# Nanobody variants against a DUF4911 protein

The target was a DUF4911 domain-containing protein from Rhodospirillales: MELVYVYPAERGRGVEAEIVGILRDRFGTVVQTGREERDAERGDRMDVLVTLEVSNDKVEAALTALRAHPLVIDAAARSFGERV

The starting binder was a nanobody (VHH) of 126 residues: EVQLLESGGGEVQPGGSLRLSCAASGFTFSFIFMSWYRQAPGKQREWVSTISLGGYTNYAESVKGRFTISRDNAKNTLYLQMSSLRAEDTAVYYCAAIDVGLVGDPSVSRDNPPYWGQGTLVTVKP

Folding the sequences together gives this model.
């Protein structure tokens, strides 16, 4: 299952390593599969969208963990093959 | 047993500064997220700031630019440096934390952490 999370680009990409580390430490196999910079919906900043792959049985727990991180603006599961 | 103990509260004039501390004990590893909350008399507890294990931070809009959260992971201690204090900052300030073993638990979130201190009172005189 693919998960996506969003953080503000100005905060620097080092947070990606922390997030992967937290998820791997808690849930085991977690793979970052994509990364994309884009304008925020309001156009007031640049955001980074990060795509992760996790086991289907870990999806809800991983989303809960992502949403707890202070830099994560949003997180969601994405259907296989679904476009952003 | 996990214990969080806040200190550093007191009375201060408007525009003044205080530094709060929260000492954590009873764990063999670091908290993933640590937070400050506050509760003014007659109001609901509100989130103030959170810091991750790696030092990534966020703040409530009402305190941005005036408060700085930090942590010393070797000492399991959380700090809140408060400056430019206003009367509306008067509240009991609580330390809260989420450990790595509970991250992702559906009953646990940034808004509902499993560990809380007993609070330290900050009074900003009118």
């Amino acid at each position: 299952m693919e998960l996506v999370y969003v953080y503000p680009a100005e905060r620097g990409r080092g947070v990606e390593a922390e997030i992967v580390g937290i998820l791997r430490d808690r849930f085991g196999t977690v793979v970052q599969t994509g990364r994309e910079e884009r304008d925020a919906e309001r156009g007031d900043r640049m955001d980074v969208l990060v795509t992760l792959e996790v086991s289907n049985d870990k999806v809800e727990a991983a989303l809960t963990a992502l949403r707890a991180h202070p830099l994560v603006i949003d997180a969601a599961a994405r259907s296989f093959g679904e476009r952003v | 047993e996990v214990q969080l103990l806040e200190s550093g509260g007191g009375e201060v004039q408007p525009g003044g500064s205080l530094r709060l501390s929260c000492a954590a004990s009873g764990f063999t590893f670091s908290f993933i997220f640590m937070s400050w909350y506050r509760q003014a008399p007659g109001k609901q507890r509100e989130w103030v700031s959170t810091i991750s294990l790696g030092g990534y931070t966020n703040y409530a809009e009402s305190v941005k630019g005036r408060f700085t959260i930090s942590r010393d992971n070797a000492k399991n201690t959380l700090y809140l440096q408060m400056s430019s204090l206003r009367a509306e900052d008067t509240a009991v300030y609580y330390c809260a934390a989420i450990d790595v073993g509970l991250v992702g638990d559906p009953s646990v979130s940034r808004d509902n952490p499993p560990y809380w201190g007993q609070g330290t009172l900050v009074t900003v005189k009118p």

The site was mostly helical. One stretch of the target, from Arg11 to Phe27, presented hydrophobic Ile22 among charged Glu18, Asp25 and Arg26. Another, from Ala61 to Ala68, led into a loop of His69, Pro70 and Leu71. The binder's CDR1 lay against Ile22 and the start of that loop, CDR2 spanned Glu18 and Pro70, and CDR3 reached Arg26 and Ala65.

All structures and outcomes here came from a structural model, so they are plausible predictions that no experiment has checked. Numbering is sequential along each chain and follows no antibody scheme. Every substitution was in the binder, and each candidate was compared with the baseline, the best design up to that point.

1. N58K+G104D. The binder's Asn58, in CDR2, rested on target Pro70 and hydrogen-bonded to its backbone, while Gly104, in CDR3, only grazed the helices. Computed binding went down. Asp104 formed a salt bridge with target Arg26, but binder Val103 lost its backbone hydrogen bond to that arginine, and Lys58 touched Pro70 without bonding to it. The lost bonds may have outweighed the new charge pair.

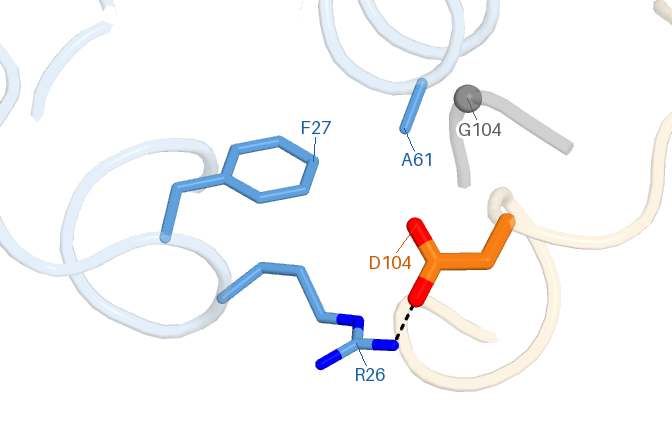
G104D near target Arg26, Phe27 and Ala61, with the old binder overlaid on the new pose, the old side chain gray, the new one orange and target residues blue. Each close-up shows one of several predicted models, with close polar atoms joined by dashes; the text goes by what most predictions agree on, which may be fewer bonds.

2. N58Y+G101Q. This candidate put an aromatic ring in place of Asn58, the partner of target Pro70, and enlarged Gly101, which brushed target Arg26. Predicted affinity decreased sharply. The binder could not be placed reliably, leaving no new contacts to inspect. Crowding at either position was one possible cause.

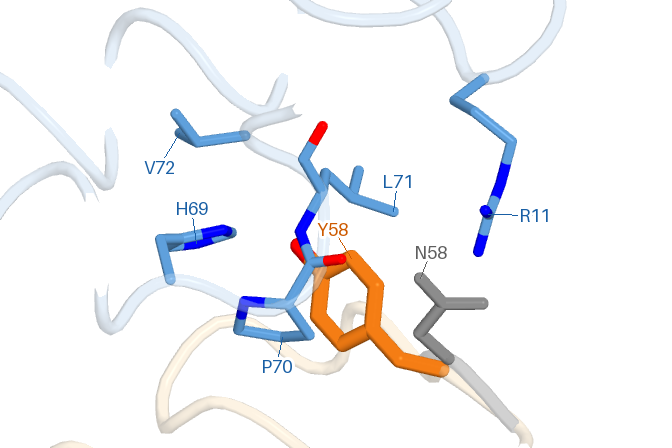
N58Y overlaid on the baseline pose, near target Arg11, Pro70 and Leu71.

3. Y56K+G101S. Unlike the peripheral Gly101, the binder's Tyr56 was deeply engaged: it lay against target Gly14, Val15, Glu18 and Leu71 and hydrogen-bonded to the backbone of the first two. The modelled interface deteriorated severely, and no dependable pose emerged. A flexible, charged lysine was probably a poor replacement for the flat ring, although losing the glycine could also have mattered.

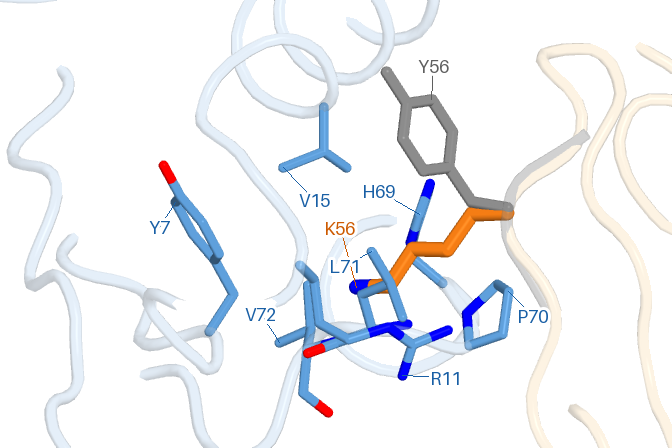
Y56K on the baseline pose, with target Arg11, Val15 and Leu71.

4. Y56W+R110E. Tyr56, the CDR2 ring over target Gly14 and Val15, became a larger aromatic. Arg110, in CDR3 and just within reach of target Ala68 to Pro70, had its charge reversed. Computed binding went far down, and the binder's position was uncertain. Tryptophan is bulkier than tyrosine and lacks its hydroxyl, but its effect could not be separated from the charge reversal.

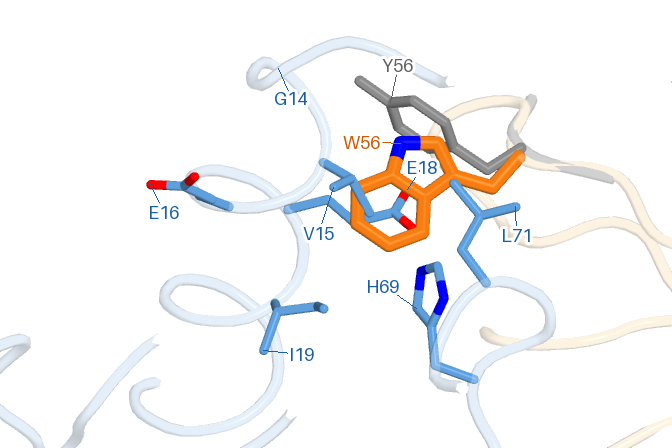
Y56W superimposed on the baseline pose, beside target Gly14, Val15, Glu18 and Leu71.

5. I32L+F33M. Both CDR1 residues touched target Ile22, and Phe33 also met Ala68, His69 and Pro70. A large decrease in predicted affinity followed, with no trustworthy structure to explain it. Both replacements were hydrophobic, which suggested that side-chain shape mattered here too.

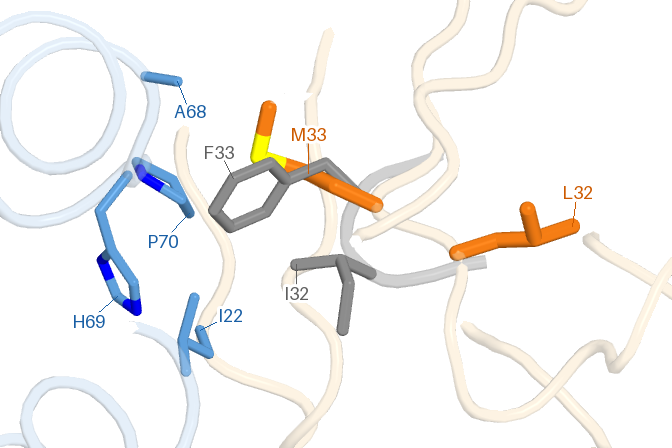
I32L+F33M on the baseline pose, facing target Ile22, Ala68, His69 and Pro70.

6. V103K+R110I. In CDR3, Val103 sat on target Ala65 and bonded through its backbone to Arg26, while the binder's Arg110 skimmed the region around target His69. The modelled interface deteriorated greatly, and the complex had no well-defined arrangement. Lysine may have been unwelcome on a nonpolar patch next to a positively charged arginine.

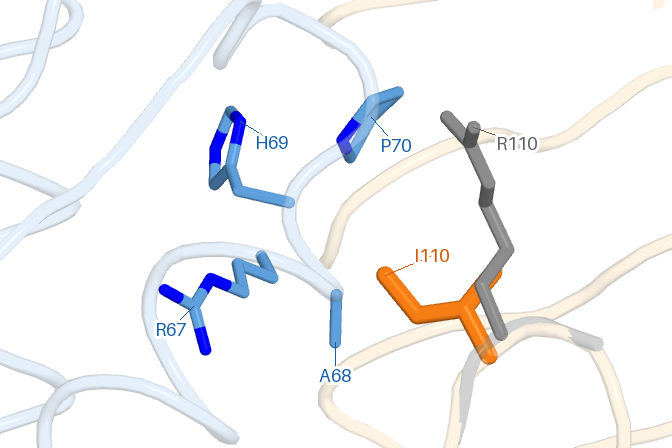
R110I overlaid on the baseline pose, alongside target Arg67 to Pro70.

7. F33H+G55E. Phe33 bridged target Ile22 and the Ala68 to Pro70 segment, and the binder's Gly55 lay at the edge of target Glu18. Predicted affinity decreased steeply. Without a reliable pose, only general chemistry offered reasons: histidine is more polar than phenylalanine, and a new glutamate could have repelled Glu18.

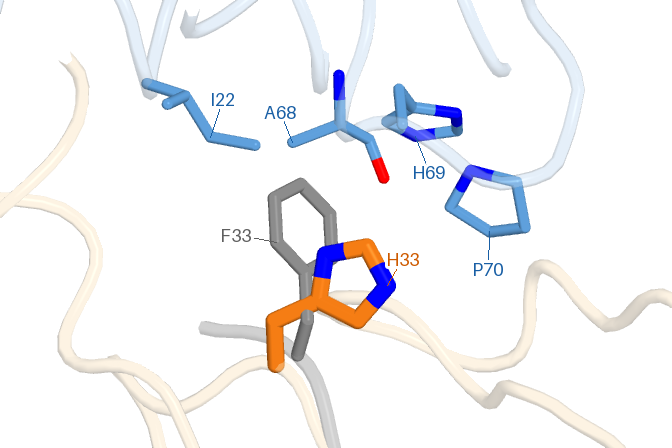
F33H on the baseline pose, among target Ile22, Ala68, His69 and Pro70.

8. Y56S+V108N+R110Y. These substitutions removed the ring covering target Gly14 and Val15 and changed two CDR3 residues in faint contact with target Thr64 and Ala68 to Pro70, respectively. Computed binding went down by a wide margin, leaving the pose unresolved. Serine kept a hydroxyl but was probably too short to do tyrosine's work, though the other changes may have contributed.

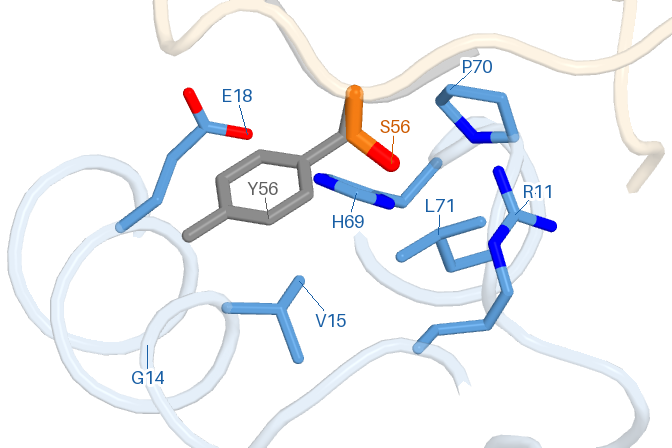
Y56S superimposed on the baseline pose, near target Gly14, Val15, Glu18 and Leu71.

9. F33R+G104I. Arginine replaced the ring between target Ile22 and Ala68, and isoleucine replaced a glycine that lightly met target Phe27, Ala61, Thor64 and Ala65. The modelled interface deteriorated badly, and no credible placement was found. Burying a charge at position 33 or restricting the CDR3 backbone could each have been costly.

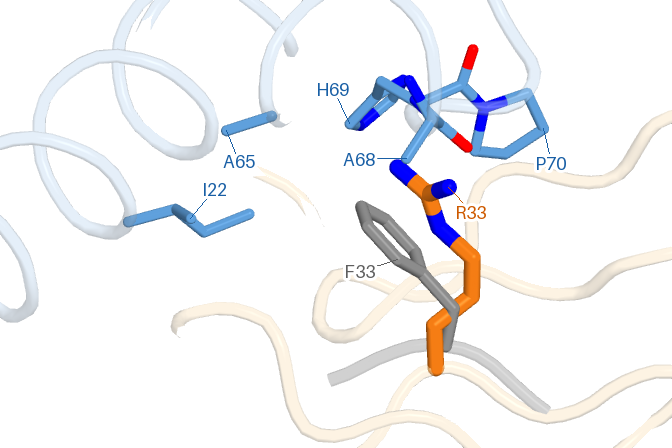
F33R on the baseline pose, with target Ile22, Ala65, Ala68 and His69.

10. F33Y+L53T. Phe33, against target Ile22 and Ala68 to Pro70, gained a hydroxyl, and Leu53, a CDR2 residue scarcely touching target Glu18, became smaller. Predicted affinity decreased, so the starting design remained the baseline. Tyr33 kept the ring's contacts and added a hydrogen bond to the backbone of target Ala65, while Thr53 stayed marginal. These contacts did not explain the decline.

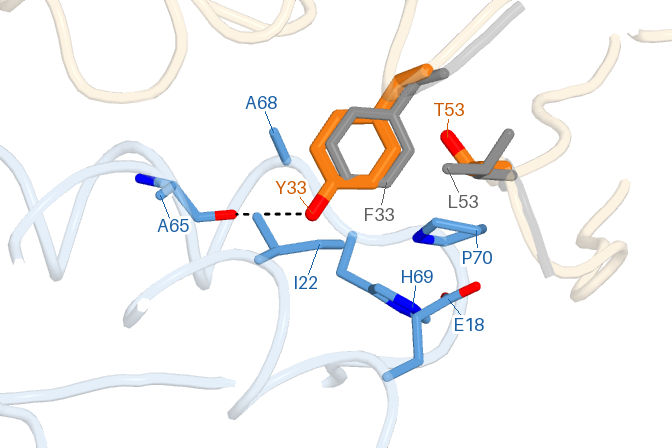
F33Y+L53T with target Glu18, Ile22, Ala65 and Ala68.

11. I32S+V100L. Ile32 leaned on target Ile22, and Val100, in CDR3, only just reached target Asp25 and Arg26. Computed binding went up substantially, and this candidate became the baseline. Ser32 made no lasting contact, but Leu100 met Ile22 and formed a backbone hydrogen bond to Arg26. The binder's Phe31 settled on Ile22 and Asp25, its Ser52 reached target His69, and its Phe33 left target Pro70. A smaller residue at 32 may have let its neighbours close around Ile22, though neither substitution was tested alone.

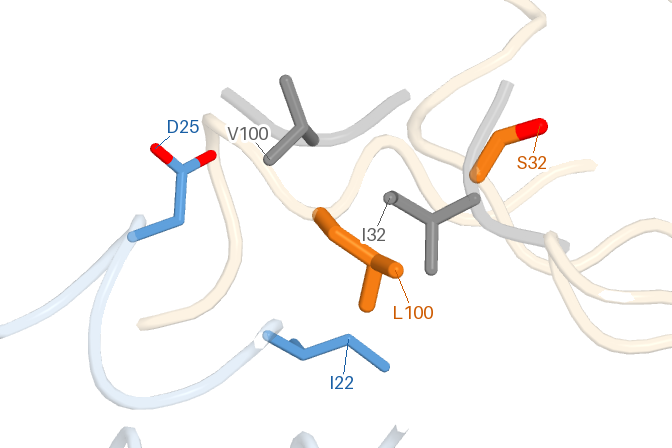
I32S+V100L beside target Ile22 and Asp25.

12. T57V+V103L. Thr57 and Val103 hydrogen-bonded through their backbones to target Arg11 and Arg26, respectively, and Val103 also rested on target Thr64 and Ala65. Predicted affinity was essentially unchanged, and the baseline stayed. Both bonds survived, as main-chain bonds can when a side chain changes. Leu103 added packing against target Arg26 and Phe27, with no evident net benefit.

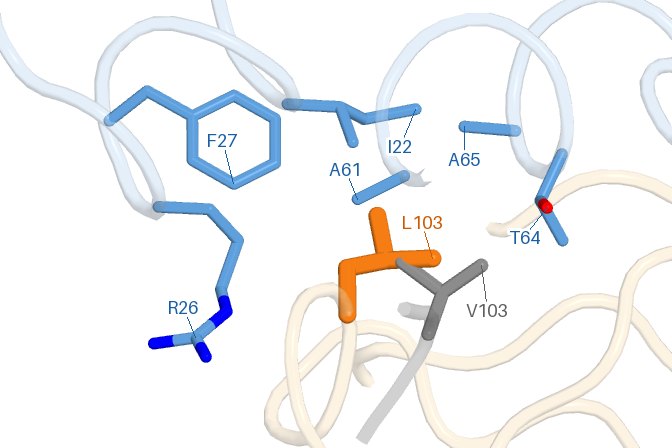
V103L among target Arg26, Phe27, Thr64 and Ala65.

13. F33Y+L100V+V103N. Phe33 and Leu100 shared target Ile22, while Val103 linked target Arg26 with Thr64 and Ala65. The modelled interface deteriorated. Tyr33 again bonded to the Ala65 backbone and Val100 kept the contacts leucine had made, but Asn103 lost the Arg26 bond and merely brushed Thr64. A polar amide in place of Val103 was therefore a likely contributor.

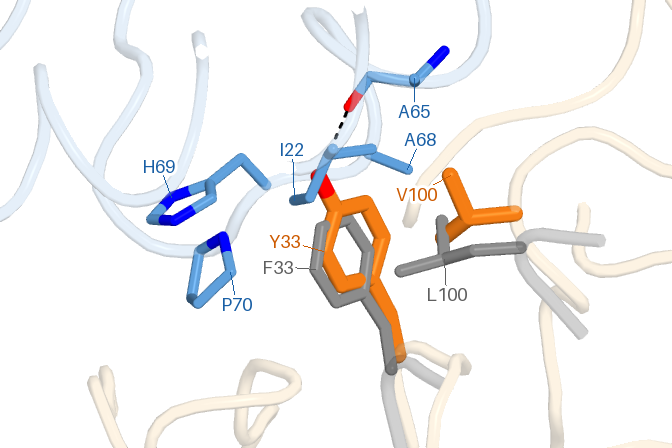
F33Y+L100V with target Ile22, Ala65, Ala68 and His69.

14. F33Y+G104D. Phe33 lay against target Ile22, Ala68 and His69, and Gly104 made only glancing contact with target Ala61. Predicted affinity increased, and both substitutions were carried forward. Tyr33 bonded to the backbone of target Ala65, and Asp104 formed a salt bridge with target Arg26. That arginine also gained packing from binder Phe31, while losing its bond to the backbone of binder Val103. The charge pair plausibly helped. In candidate 1, its value may have been masked by N58K or by the different residues at 32 and 100.

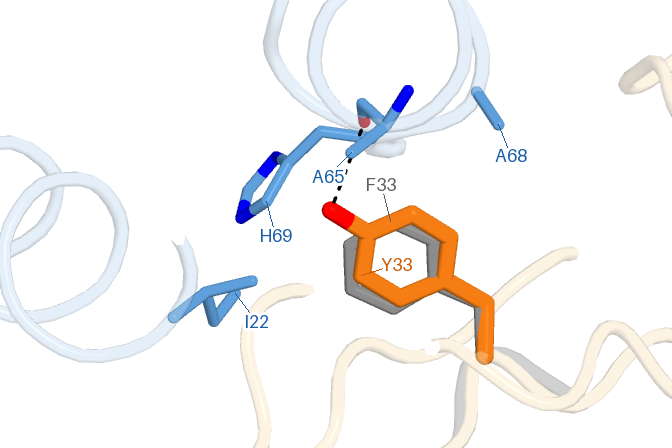
F33Y next to target Ile22, Ala65, Ala68 and His69.

15. Y33F+L53T+T57N. Tyr33 held the bond to target Ala65, Leu53 by now pressed on target Glu18 and Ile22, and the Thr57 backbone bonded to target Arg11. The modelled interface improved, making this the new baseline. Phe33 kept the ring's packing without the bond, Thr53 touched only Ile22, and Asn57 preserved the Arg11 link. The contacts offered no clear reason for the gain. Perhaps the tyrosine's bond had not repaid the cost of removing its hydroxyl from water.

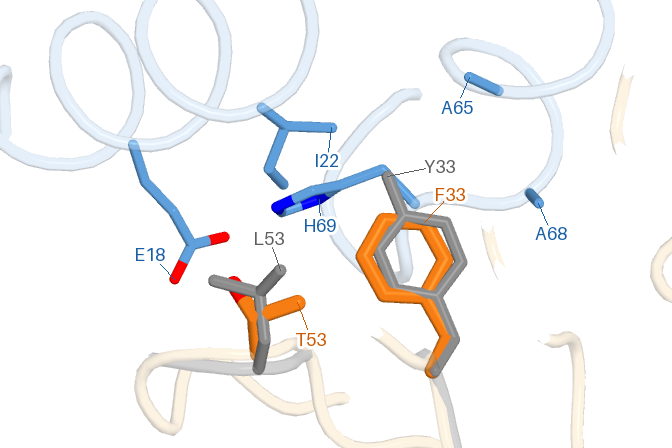
Y33F+L53T facing target Glu18, Ile22, Ala65 and His69.

16. T53L+V103L. Thr53 touched target Ile22, and Val103 nestled among target Arg26, Phe27, Ala61, Thor64 and Ala65. With this pair, computed binding went down. Leu53 regained target Glu18, but Leu103 kept only Ala65. Leucine had been tolerated at 103 in candidate 12, so it may have fitted less well beside Asp104, or the cost may have come from position 53.

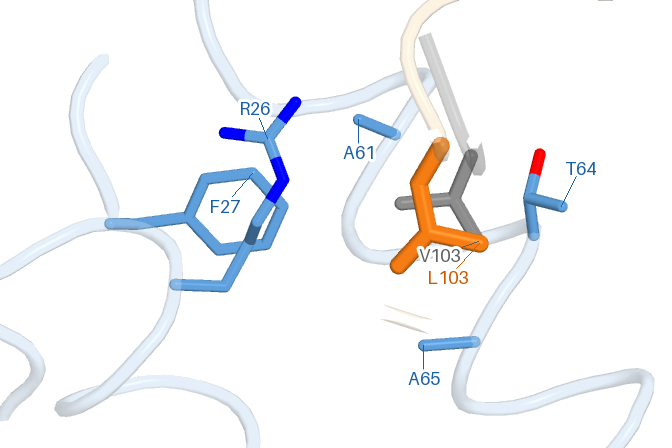
V103L with target Arg26, Phe27, Ala61, Thor64 and Ala65.

17. F33Y+T53R. Both old residues contacted target Ile22, with Phe33 extending to Ala68 and His69. Predicted affinity decreased, and the baseline was retained. Tyr33 bonded to the backbone of target Ala65, while Arg53 lay along target Glu18 and Ile22 and formed a salt bridge with Asp25. The binder's Val103, however, lost target Phe27. That loss, or the cost of burying polar groups, may have exceeded the value of the new bonds.

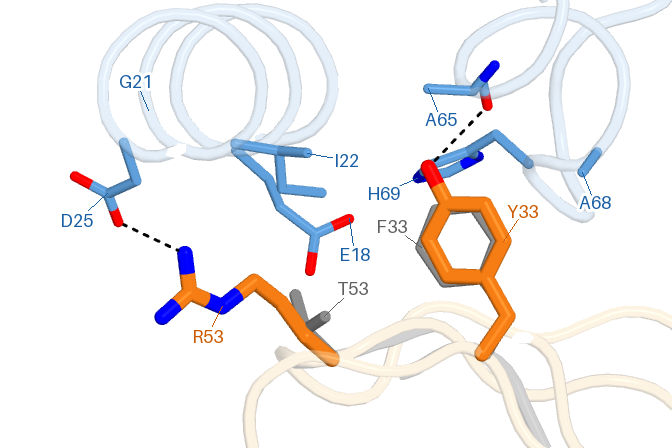
F33Y+T53R near target Glu18, Ile22, Asp25 and Ala65.

The best design overall was candidate 15, which differed from the start by I32S+L53T+T57N+V100L+G104D. Its predicted affinity was far higher, and its interface was modelled with confidence.

Its sequence was: EVQLLESGGGEVQPGGSLRLSCAASGFTFSFSFMSWYRQAPGKQREWVSTISTGGYNNYAESVKGRFTISRDNAKNTLYLQMSSLRAEDTAVYYCAAIDLGLVDDPSVSRDNPPYWGQGTLVTVKP

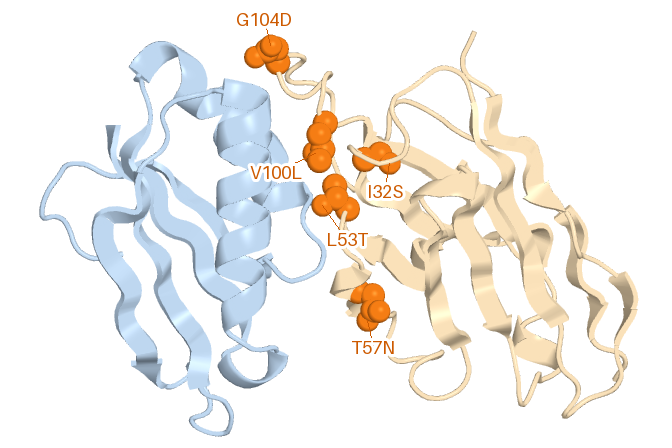
The whole final complex, with the target pale blue, the binder pale orange and the side chains that differ from the start as orange spheres.

Against this target, the predictions favored aromatic anchors at binder positions 33 and 56. Phenylalanine suited 33, between target Ile22, Ala68 and His69, whereas tyrosine there gave mixed and mostly poorer results despite its extra hydrogen bond. Tyrosine suited 56, where it both covered and bonded to target Gly14 and Val15. Small or polar CDR2 residues completed that side: Ser52 and the Gly54 backbone bonded to target Glu18, and Asn58 to the backbone of target Pro70. Position 57 reached target Arg11 through its main chain with every side chain tried.

Around target Ile22, the favored binder combination was hydrophobic Phe31 and Leu100 with small Ser32 and Thr53. Target Arg26 was held by the backbones of binder Leu100 and Gly101 and by an acidic side chain at 104, while compact, nonpolar Val103 filled the patch between target Phe27 and Ala65.

The predictions disfavored candidates that replaced Tyr56 or Asn58, put methionine, histidine or arginine at 33, or made 103 polar or charged. Because substitutions always came in groups, each of these preferences is an inference. Across the series, a close fit appeared to count for more than an added hydrogen bond or salt bridge.